Side-chain substitutions in a minibinder against the archaeal UPF0179 protein D6733_04365

A phenylalanine in a loop of the target, flanked by a valine and a cysteine, is the most distinctive residue of this site on the archaeal UPF0179 protein D6733_04365. An 81-residue helical minibinder is designed to sit around it. All structures and binding effects here are computed, and none has been checked by experiment.

Target sequence: MVFMIALVDSRCAKEGYEFIYLGVSEECGGCGLRLPCHHNLERGRKYAVTEVRDKSHPCPVFGEVTVCEVQEPSVDAAIEAKGAFPGSSVSFRPQSCGEVFCSHAGYCAPEGLREGDRCTVVELKREIECRDGRRLVIAALRRV

Starting binder: MSEKAKEAYRKLLEIYRESQRMSEKKLKNELKELVKEHEDIEELIEVIEMFIKNYGKQYGSIFPFFFNELRKALEELKKKQ

Predicted complex (target, then binder):
């Protein structure tokens, strides 16, 4: 089975650390560690460290990076409350409303998900009500 | 808040999203440029505090160096008040 590997800033390299993979920095772009250092990762997706390997490398961006095994965790996202239940399927859609300073914006367009992603609802957390009257619920979503 | 405050907030979002690919030096420079572009110190403090409130709880551990540097910038702005 294919596993996922990331180079993680050594200051953050611990089990349970979550990050968004954005690709190799331009400052690290000529680094000979690119292959096999980020294996099976997709840009823009959220990952969580599941194991810290005993291997580290110098990095001009962070000073030091550590090799970690990672998995894609659930992402907390706002979805329509109607029809949302643990185990149900949803096609993710950002719930933007144009409010620049909205306190829920990070759930309405969460890092790690894209419009059209097929997801399973793992858990319902809490309902929120948008200024435009939409009833939304924050749910832990796992991509299928 | 003013249209300039919205622009500063949107710029913070851009820097935040790219911060995991930035050196500490580049991140500090991006935040310095944002501060220089915004003349109303009191309004910028409000923008930064709101950004931390809106994104810090959910994403503070995911983008830790961005929020560390942002808090440092906030503290320096408060000293100039």
């Amino acid at each position: 089975m294919v596993f996922m590997i990331a180079l993680v800033d050594s200051r953050c390299a611990k089990e349970g650390y979550e990050f968004i993979y954005l690709g190799v920095s331009e400052e690290c772009g000529g680094c000979g560690l690119r292959l096999p250092c980020h294996h099976n990762l997709e840009r823009g997706r959220k990952y969580a460290v599941t194991e810290v390997r005993d291997k580290s490398h110098p990095c001009p961006v962070f000073g030091e990076v550590t090799v970690c095994e990672v998995q894609e965790p659930s992402v907390d996202a706002a979805i329509e409350a109607k029809g949302a239940f643990p185990g149900s399927s949803v096609s993710f859609r950002p719930q933007s409303c144009g409010e620049v300073f909205c306190s829920h914006a990070g759930y309405c367009a969460p890092e790690g998900l894209r419009e059209g992603d097929r997801c399973t609802v793992v858990e319902l957390k809490r309902e929120i009500e948008c200024r435009d009257g939409r009833r939304l619920v924050i749910a832990a979503l796992r991509r299928v | 808040m003013s249209e300039k405050a919205k622009e500063a907030y949107r710029k913070l979002l851009e820097i935040y999203r790219e911060s995991q690919r930035m050196s500490e030096k580049k991140l500090k420079n991006e935040l310095k440029e944002l501060v220089k572009e915004h003349e109303d110190i009191e309004e910028l403090i409000e923008v930064i505090e709101m950004f931390i409130k809106n994104y810090g709880k959910q994403y503070g551990s995911i983008f830790p160096f961005f929020f560390n540097e942002l808090r440092k910038a906030l503290e320096e702005l408060k000293k100039k008040q």

That phenylalanine is target F101, and binder M1, K6, Y9 and M50 gather around it. Binder helix 3 follows the target from F101 to G106 and Y107 and reaches E111. Binder Q20, R21, I62 and F63 meet target residues Y17 to L22, while binder F65 rests against target R11 and C12. Every substitution is in the binder. Each mutant is built on and compared with the baseline, the best design so far, which is initially the starting binder.

Mutant 1. M1Y with Y9R ranks level with the baseline. Tyrosine at the binder's N-terminus touches target F101, as methionine does. In helix 1, R9 keeps the tyrosine's contacts with target V100 and F101 and adds a hydrogen bond to the V100 backbone. Binder K6 loses F101, while binder V47 and Q20 pick up target F101 and F19, respectively. Arginine's long stem seems able to stand in for the ring, but neither substitution is kept.

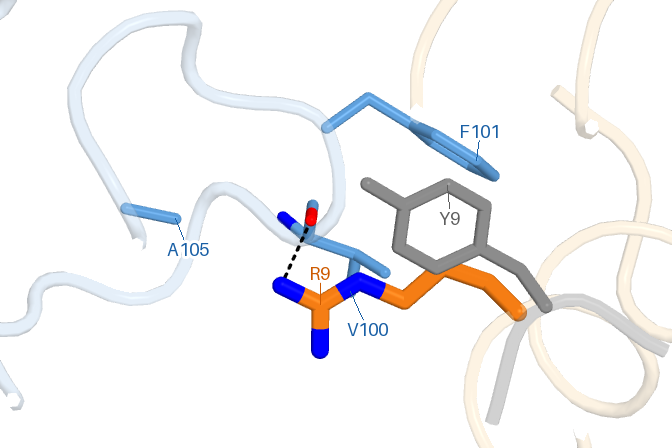
Y9R beside target V100, F101 and A105, with the old side chain gray, the new one orange and target residues blue. Here and below, any dashes link polar atoms that lie close in one sampled model; the text goes by what most predictions agree on, which may be fewer bonds.

Mutant 2. S23F with N54K ranks far worse. In the baseline, binder loop residue S23 only grazes target V61, while N54 in helix 3 hydrogen-bonds to the backbone of target F101 and C102 and lies against S103. The mutant has no reliable placement on the target. Lysine lacks the short amide that makes those bonds, and phenylalanine is much bulkier than serine, so either could be responsible.

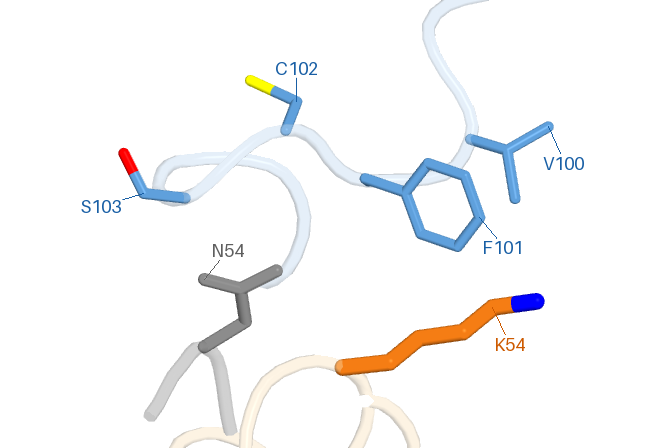
N54K overlaid on the earlier design's pose, with target V100, F101, C102 and S103.

Mutant 3. S23I alone is predicted to be very harmful. Again the complex cannot be modeled with confidence, and the serine's faint contact with target V61 hardly explains so large a loss. The binder loop may need a small polar residue to hold its shape or to fit beside the target. If so, S23F could have been enough to spoil mutant 2.

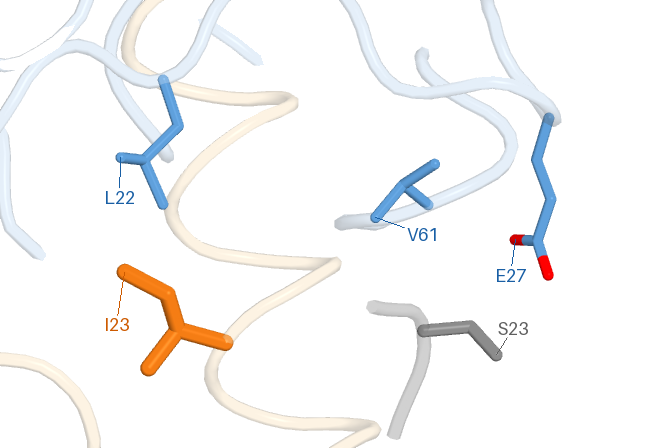
S23I superimposed on the earlier design's pose, near target L22, E27 and V61.

Mutant 4. Y59M with S61V, both in helix 3, is predicted to be harmless, with no gain. Binder Y59 touches target G106 and E111 and hydrogen-bonds to the backbone of both, while S61 brushes target Y17 and E18. Neither replacement holds a consistent contact. Binder N54 also loses its bond to target C102, and binder Q20 settles against target I20. The contacts do not explain why so much can go at no apparent cost.

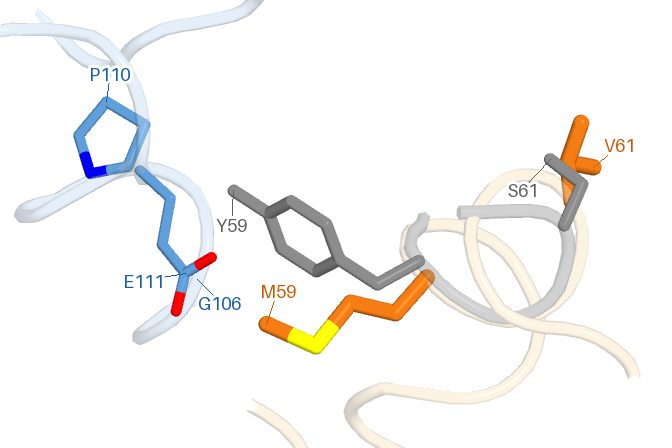
Y59M and S61V, shown with target G106, P110 and E111.

Mutant 5. Y9L with Q58S is far inferior by the score, and its binding mode is uncertain. Leucine has less reach than the tyrosine covering target V100 and F101. In helix 3, serine is probably too short to replace Q58, which hydrogen-bonds to the target G106 backbone and lies along G106 and Y107. The two effects cannot be separated.

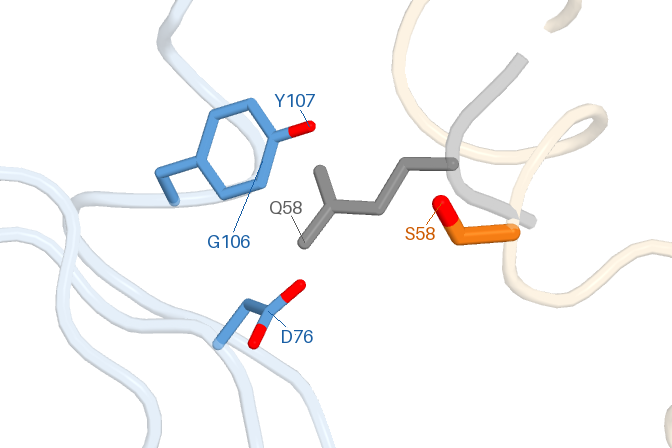
Q58S next to target D76, G106 and Y107.

Mutant 6. F63Y ranks about the same as the baseline. This binder loop residue trades its nonpolar contact with target I20 for contact and a hydrogen bond with target E111, as suits the added hydroxyl. Binder Y16 also gains a hydrogen bond to E111, while binder Y59 stops resting against it. Gains and losses appear to cancel, and F63 stays.

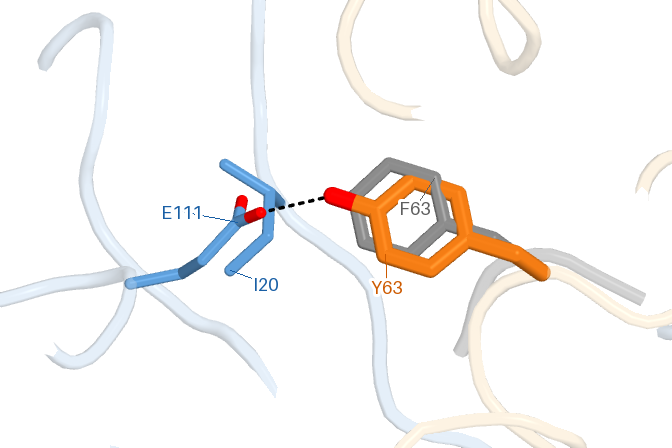
F63Y with target I20 and E111.

Mutant 7. R21K with N54D is predicted to be harmful. Binder R21, in helix 1, normally lies against target L22 and hydrogen-bonds to its backbone, but no trustworthy pose emerges for this mutant. Lysine offers fewer hydrogen-bond donors than arginine. Aspartate, unlike asparagine, cannot donate to a backbone carbonyl, which may matter at target F101 and C102. Neither substitution is isolated here.

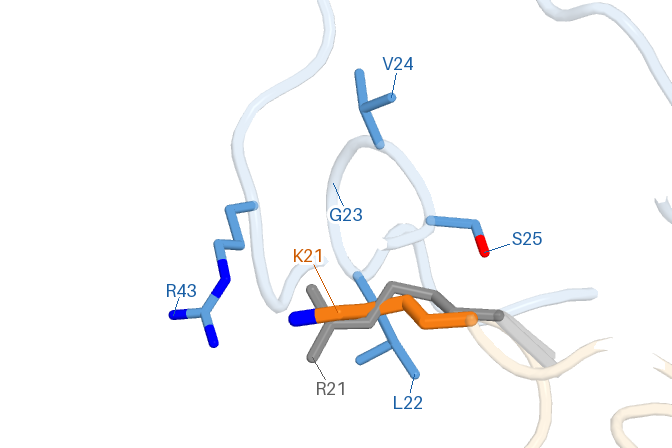
R21K alongside target L22, G23, V24, S25 and R43.

Mutant 8. K6R with I62V makes no appreciable difference to the ranking. In helix 1, R6 keeps the lysine's contacts with target V100 and F101 and adds a salt bridge to target E99. In helix 3, V62 still meets target E18 and F19, but the backbone hydrogen bond from I62 to target Y17 is gone. Both substitutions preserve the side chain's character, which may explain the tolerance. The starting binder remains the baseline.

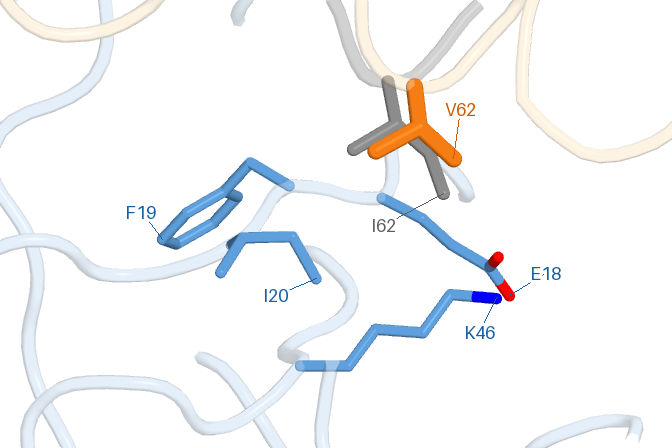
I62V among target E18, F19, I20 and K46.

Mutant 9. Q20G with E24Q ranks better. Glycine in helix 1 gives up the glutamine's hydrogen bond to the target I20 backbone and only skims target L22 and F62. In helix 2, E24 has just a marginal contact with target V61, whereas Q24 hydrogen-bonds to target R11. The new bond may help, or removing a side chain may let the binder settle closer. The credit belongs to the pair, and both enter the baseline.

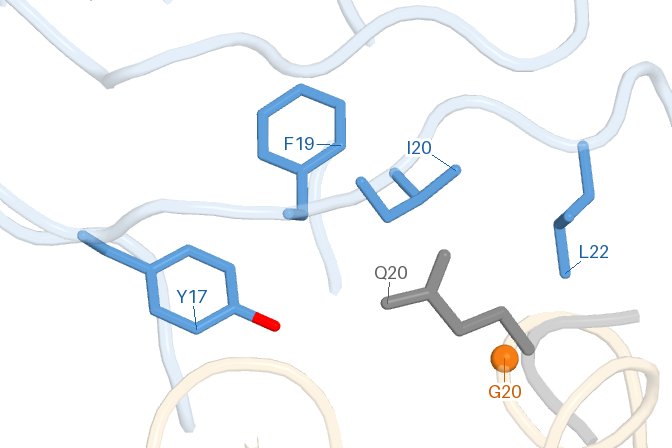
Q20G facing target Y17, F19, I20 and L22.

Mutant 10. N54V with I62N is inferior by the score. V54 still touches target S103, but its nonpolar side chain cannot make the hydrogen bond to the F101 backbone. N62 gains a hydrogen bond to target E18 and loses contact with the F19 ring. Binder Y59 loses its bond to the target E111 backbone, although binder R17 gains close contact with E111. Each position plausibly suits its original polarity better.

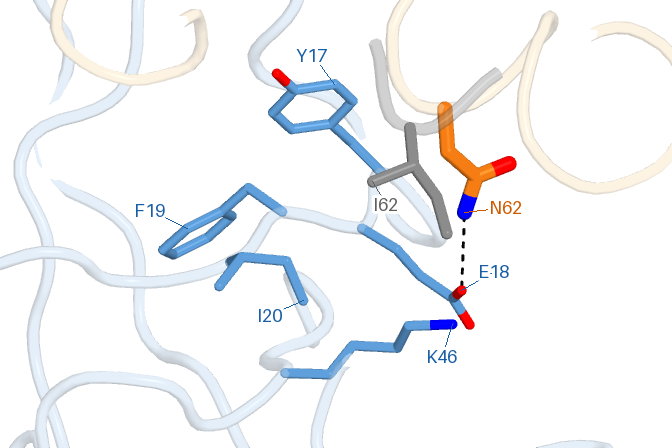
I62N with target Y17, E18, F19, I20 and K46.

Mutant 11. Y59T ranks far worse and leaves the binder without a dependable pose. The tyrosine's contacts with target G106 and E111 are an incomplete explanation, since methionine loses them in mutant 4 without penalty, albeit on an earlier baseline and alongside S61V. Threonine is short and branched next to the backbone, so it may support helix 3 less well than either longer residue.

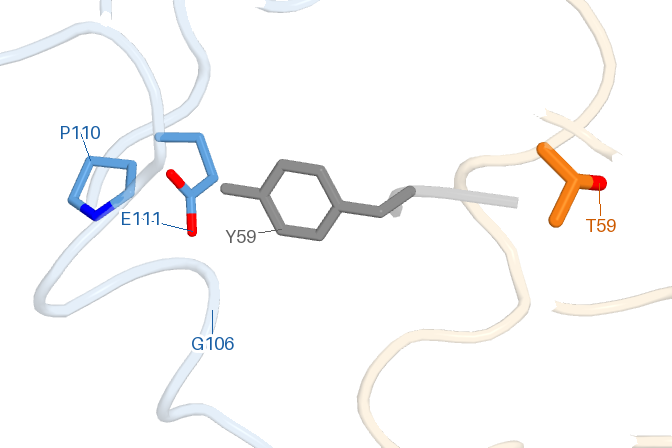
Y59T laid onto the earlier design's pose, by target G106, P110 and E111.

Mutant 12. Q58M with F63M is predicted to be harmful. M58 still lies along target G106 and Y107 but lacks the amide that bonds to the G106 backbone. M63 gives up target I20 without finding a lasting partner, and binder Y59 loses its packing against G106. The missing hydrogen bond and the missing ring are both plausible causes.

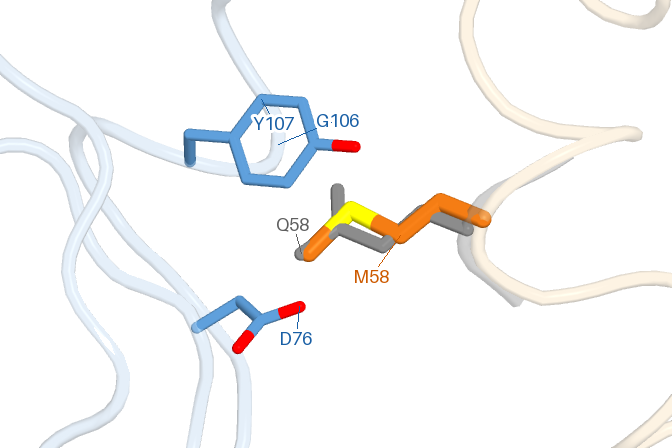
Q58M near target D76, G106 and Y107.

Mutant 13. Y9M ranks worse. Methionine still touches target V100 and F101, and binder R10 gains contact with V100. Farther away, binder I62 loses target F19 and binder F63 loses target I20, suggesting that the binder shifts. Since arginine is tolerated here in mutant 1, an aromatic ring may be less important than a long side chain with a flat, polar end.

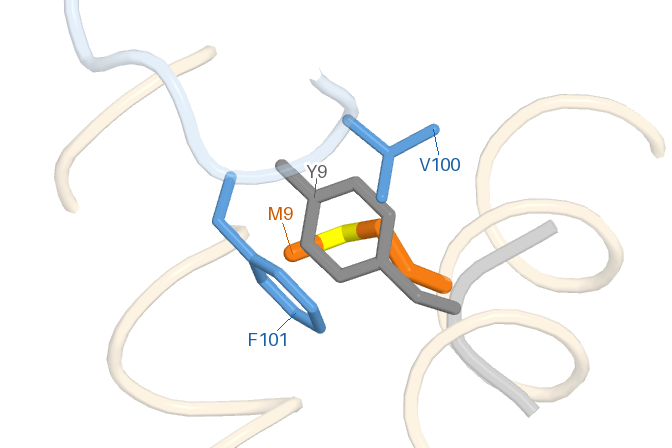
Y9M against target V100 and F101.

Mutant 14. E18R with R21K, both in helix 1, is inferior by the score. Binder E18 only brushes target L22, and R18 makes no sustained contact. K21 keeps the hydrogen bond to the L22 backbone and the contacts with target L22 and S25, but loses the backbone hydrogen bond to S25. It also ends arginine's close approach to the like-charged target R43, evidently without net benefit. Both mutants containing K21 rank worse, though each carries a second substitution.

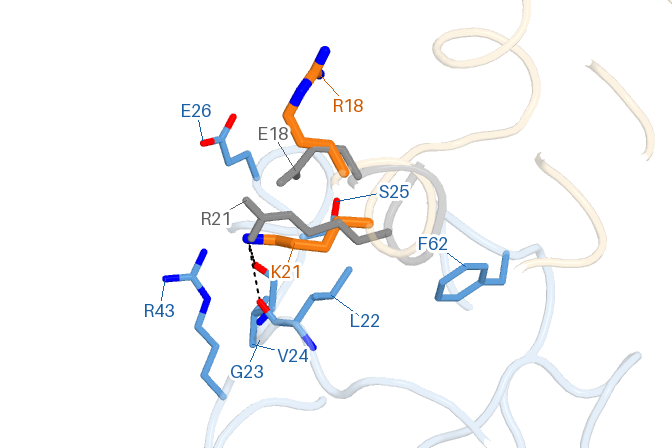
R21K and E18R, with target L22, G23, V24, S25, E26, R43 and F62.

Mutant 15. M50W with Y55F, both in helix 3, ranks worse. Tryptophan extends the methionine's contact with target F101 to C102, but binder N54 loses its hydrogen bond to the F101 backbone. F55 only grazes target A105 and G106, whereas tyrosine sits against G106. Binder R17 gains contact with target E111. The large indole may crowd the target loop, though the lost hydroxyl could also matter.

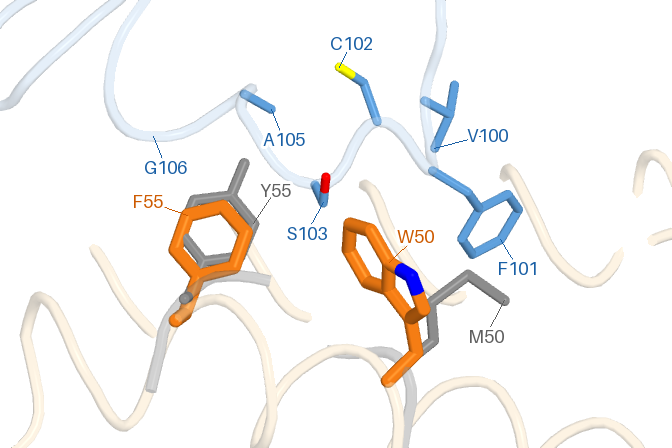
M50W and Y55F beside target V100, F101, C102, S103, A105 and G106.

Mutant 16. R10K with N68E is superior by the score. In helix 1, K10 rests against target V100, which arginine scarcely reaches, and its flexible hydrocarbon stem suits that nonpolar neighbor. Position 68 in helix 4 has no persistent target contact before or after, so any contribution is probably indirect, through charge or helix stability. Neither is tested alone, and both are carried forward.

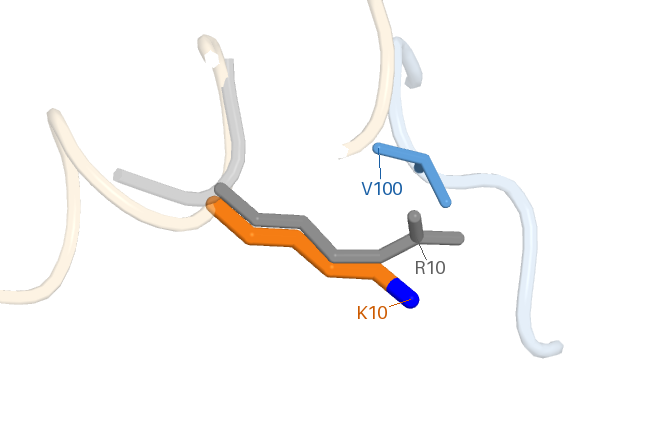
R10K next to target V100.

Mutant 17. Y16R is predicted to be very helpful. The tyrosine in helix 1 makes only glancing contact with target E111, whereas arginine forms a salt bridge with it, joining binder R17 at the same carboxylate. Binder Y59 loses both its hydrogen bond and its packing at target G106. As this is a single substitution, the new charge pair is the likeliest source of the gain. R16 joins the baseline.

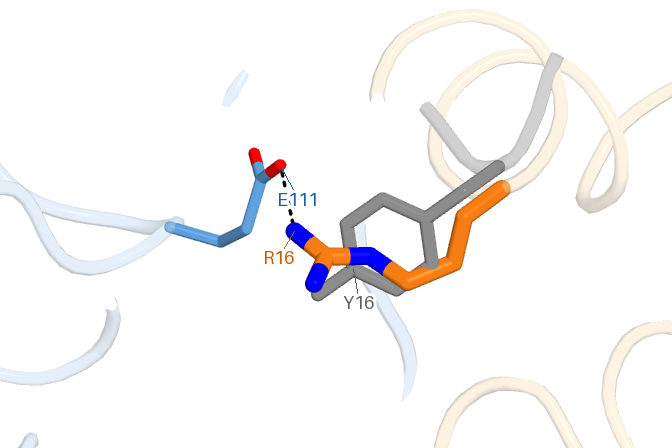
Y16R with target E111.

Mutant 18. R17K ranks level with the baseline. The lysine in helix 1 loses arginine's salt bridge to target E111, but stays against that residue and also touches target L22. With binder R16 available to pair with E111, a second salt bridge may add little. R17 is retained.

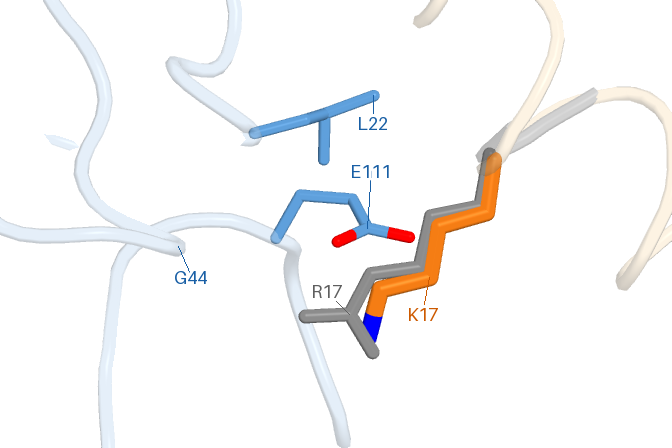
R17K near target L22, G44 and E111.

Mutant 19. R17K with E18Y is predicted to be neither helpful nor harmful. K17 again lacks the salt bridge and now only skims target L22 and E111. Binder Y18 brushes L22 just as lightly as the glutamate does. Both positions seem tolerant of these substitutions, and neither is adopted.

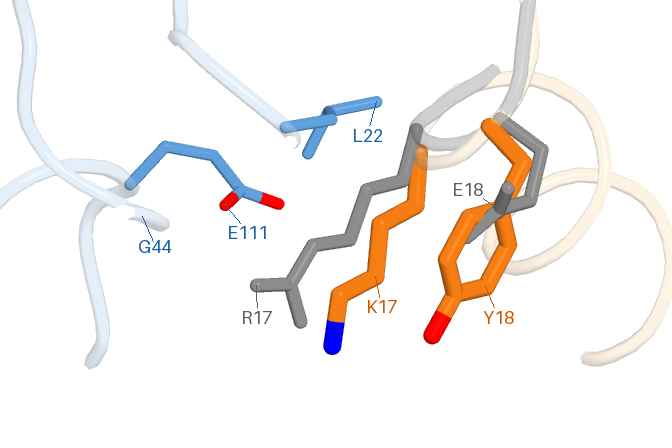
R17K and E18Y, shown with target L22, G44 and E111.

The best design overall is mutant 17, which carries R10K, Y16R, Q20G, E24Q and N68E. It ranks far better than the starting binder, and its interface is predicted with confidence.

Final binder: MSEKAKEAYKKLLEIRRESGRMSQKKLKNELKELVKEHEDIEELIEVIEMFIKNYGKQYGSIFPFFFEELRKALEELKKKQ

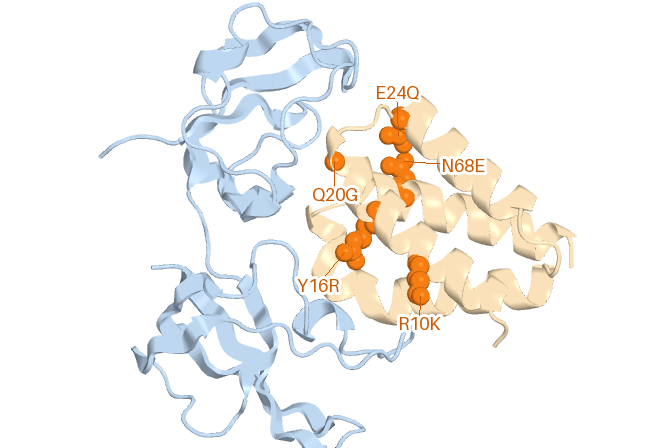
The whole final complex, with the target pale blue, the binder pale orange and side chains that differ from the start as orange spheres.

The predictions favor a binder that pairs target E111 with arginine at position 16, the clearest single gain, while position 17 accepts arginine or lysine. Around target V100 and F101 they favor long or aromatic side chains, as in binder M1, K6, Y9, K10 and M50. Binder amides N54 and Q58 suit the target backbone at F101 and G106, and binder R21 suits the backbone at L22, although the evidence for all three comes from paired substitutions. Nonpolar binder residues I62, F63 and F65 cover target F19, I20 and C12, respectively, and binder G20 is favored together with Q24, which bonds to target R11.

The clearest things to avoid in the binder are isoleucine, and probably other bulky hydrophobic residues, in place of S23, threonine at 59 and methionine at 9. Tryptophan at 50 and asparagine at 62 are also suspect. An extra hydrogen bond or salt bridge does not by itself ensure better predicted binding, especially when an existing contact is lost in exchange.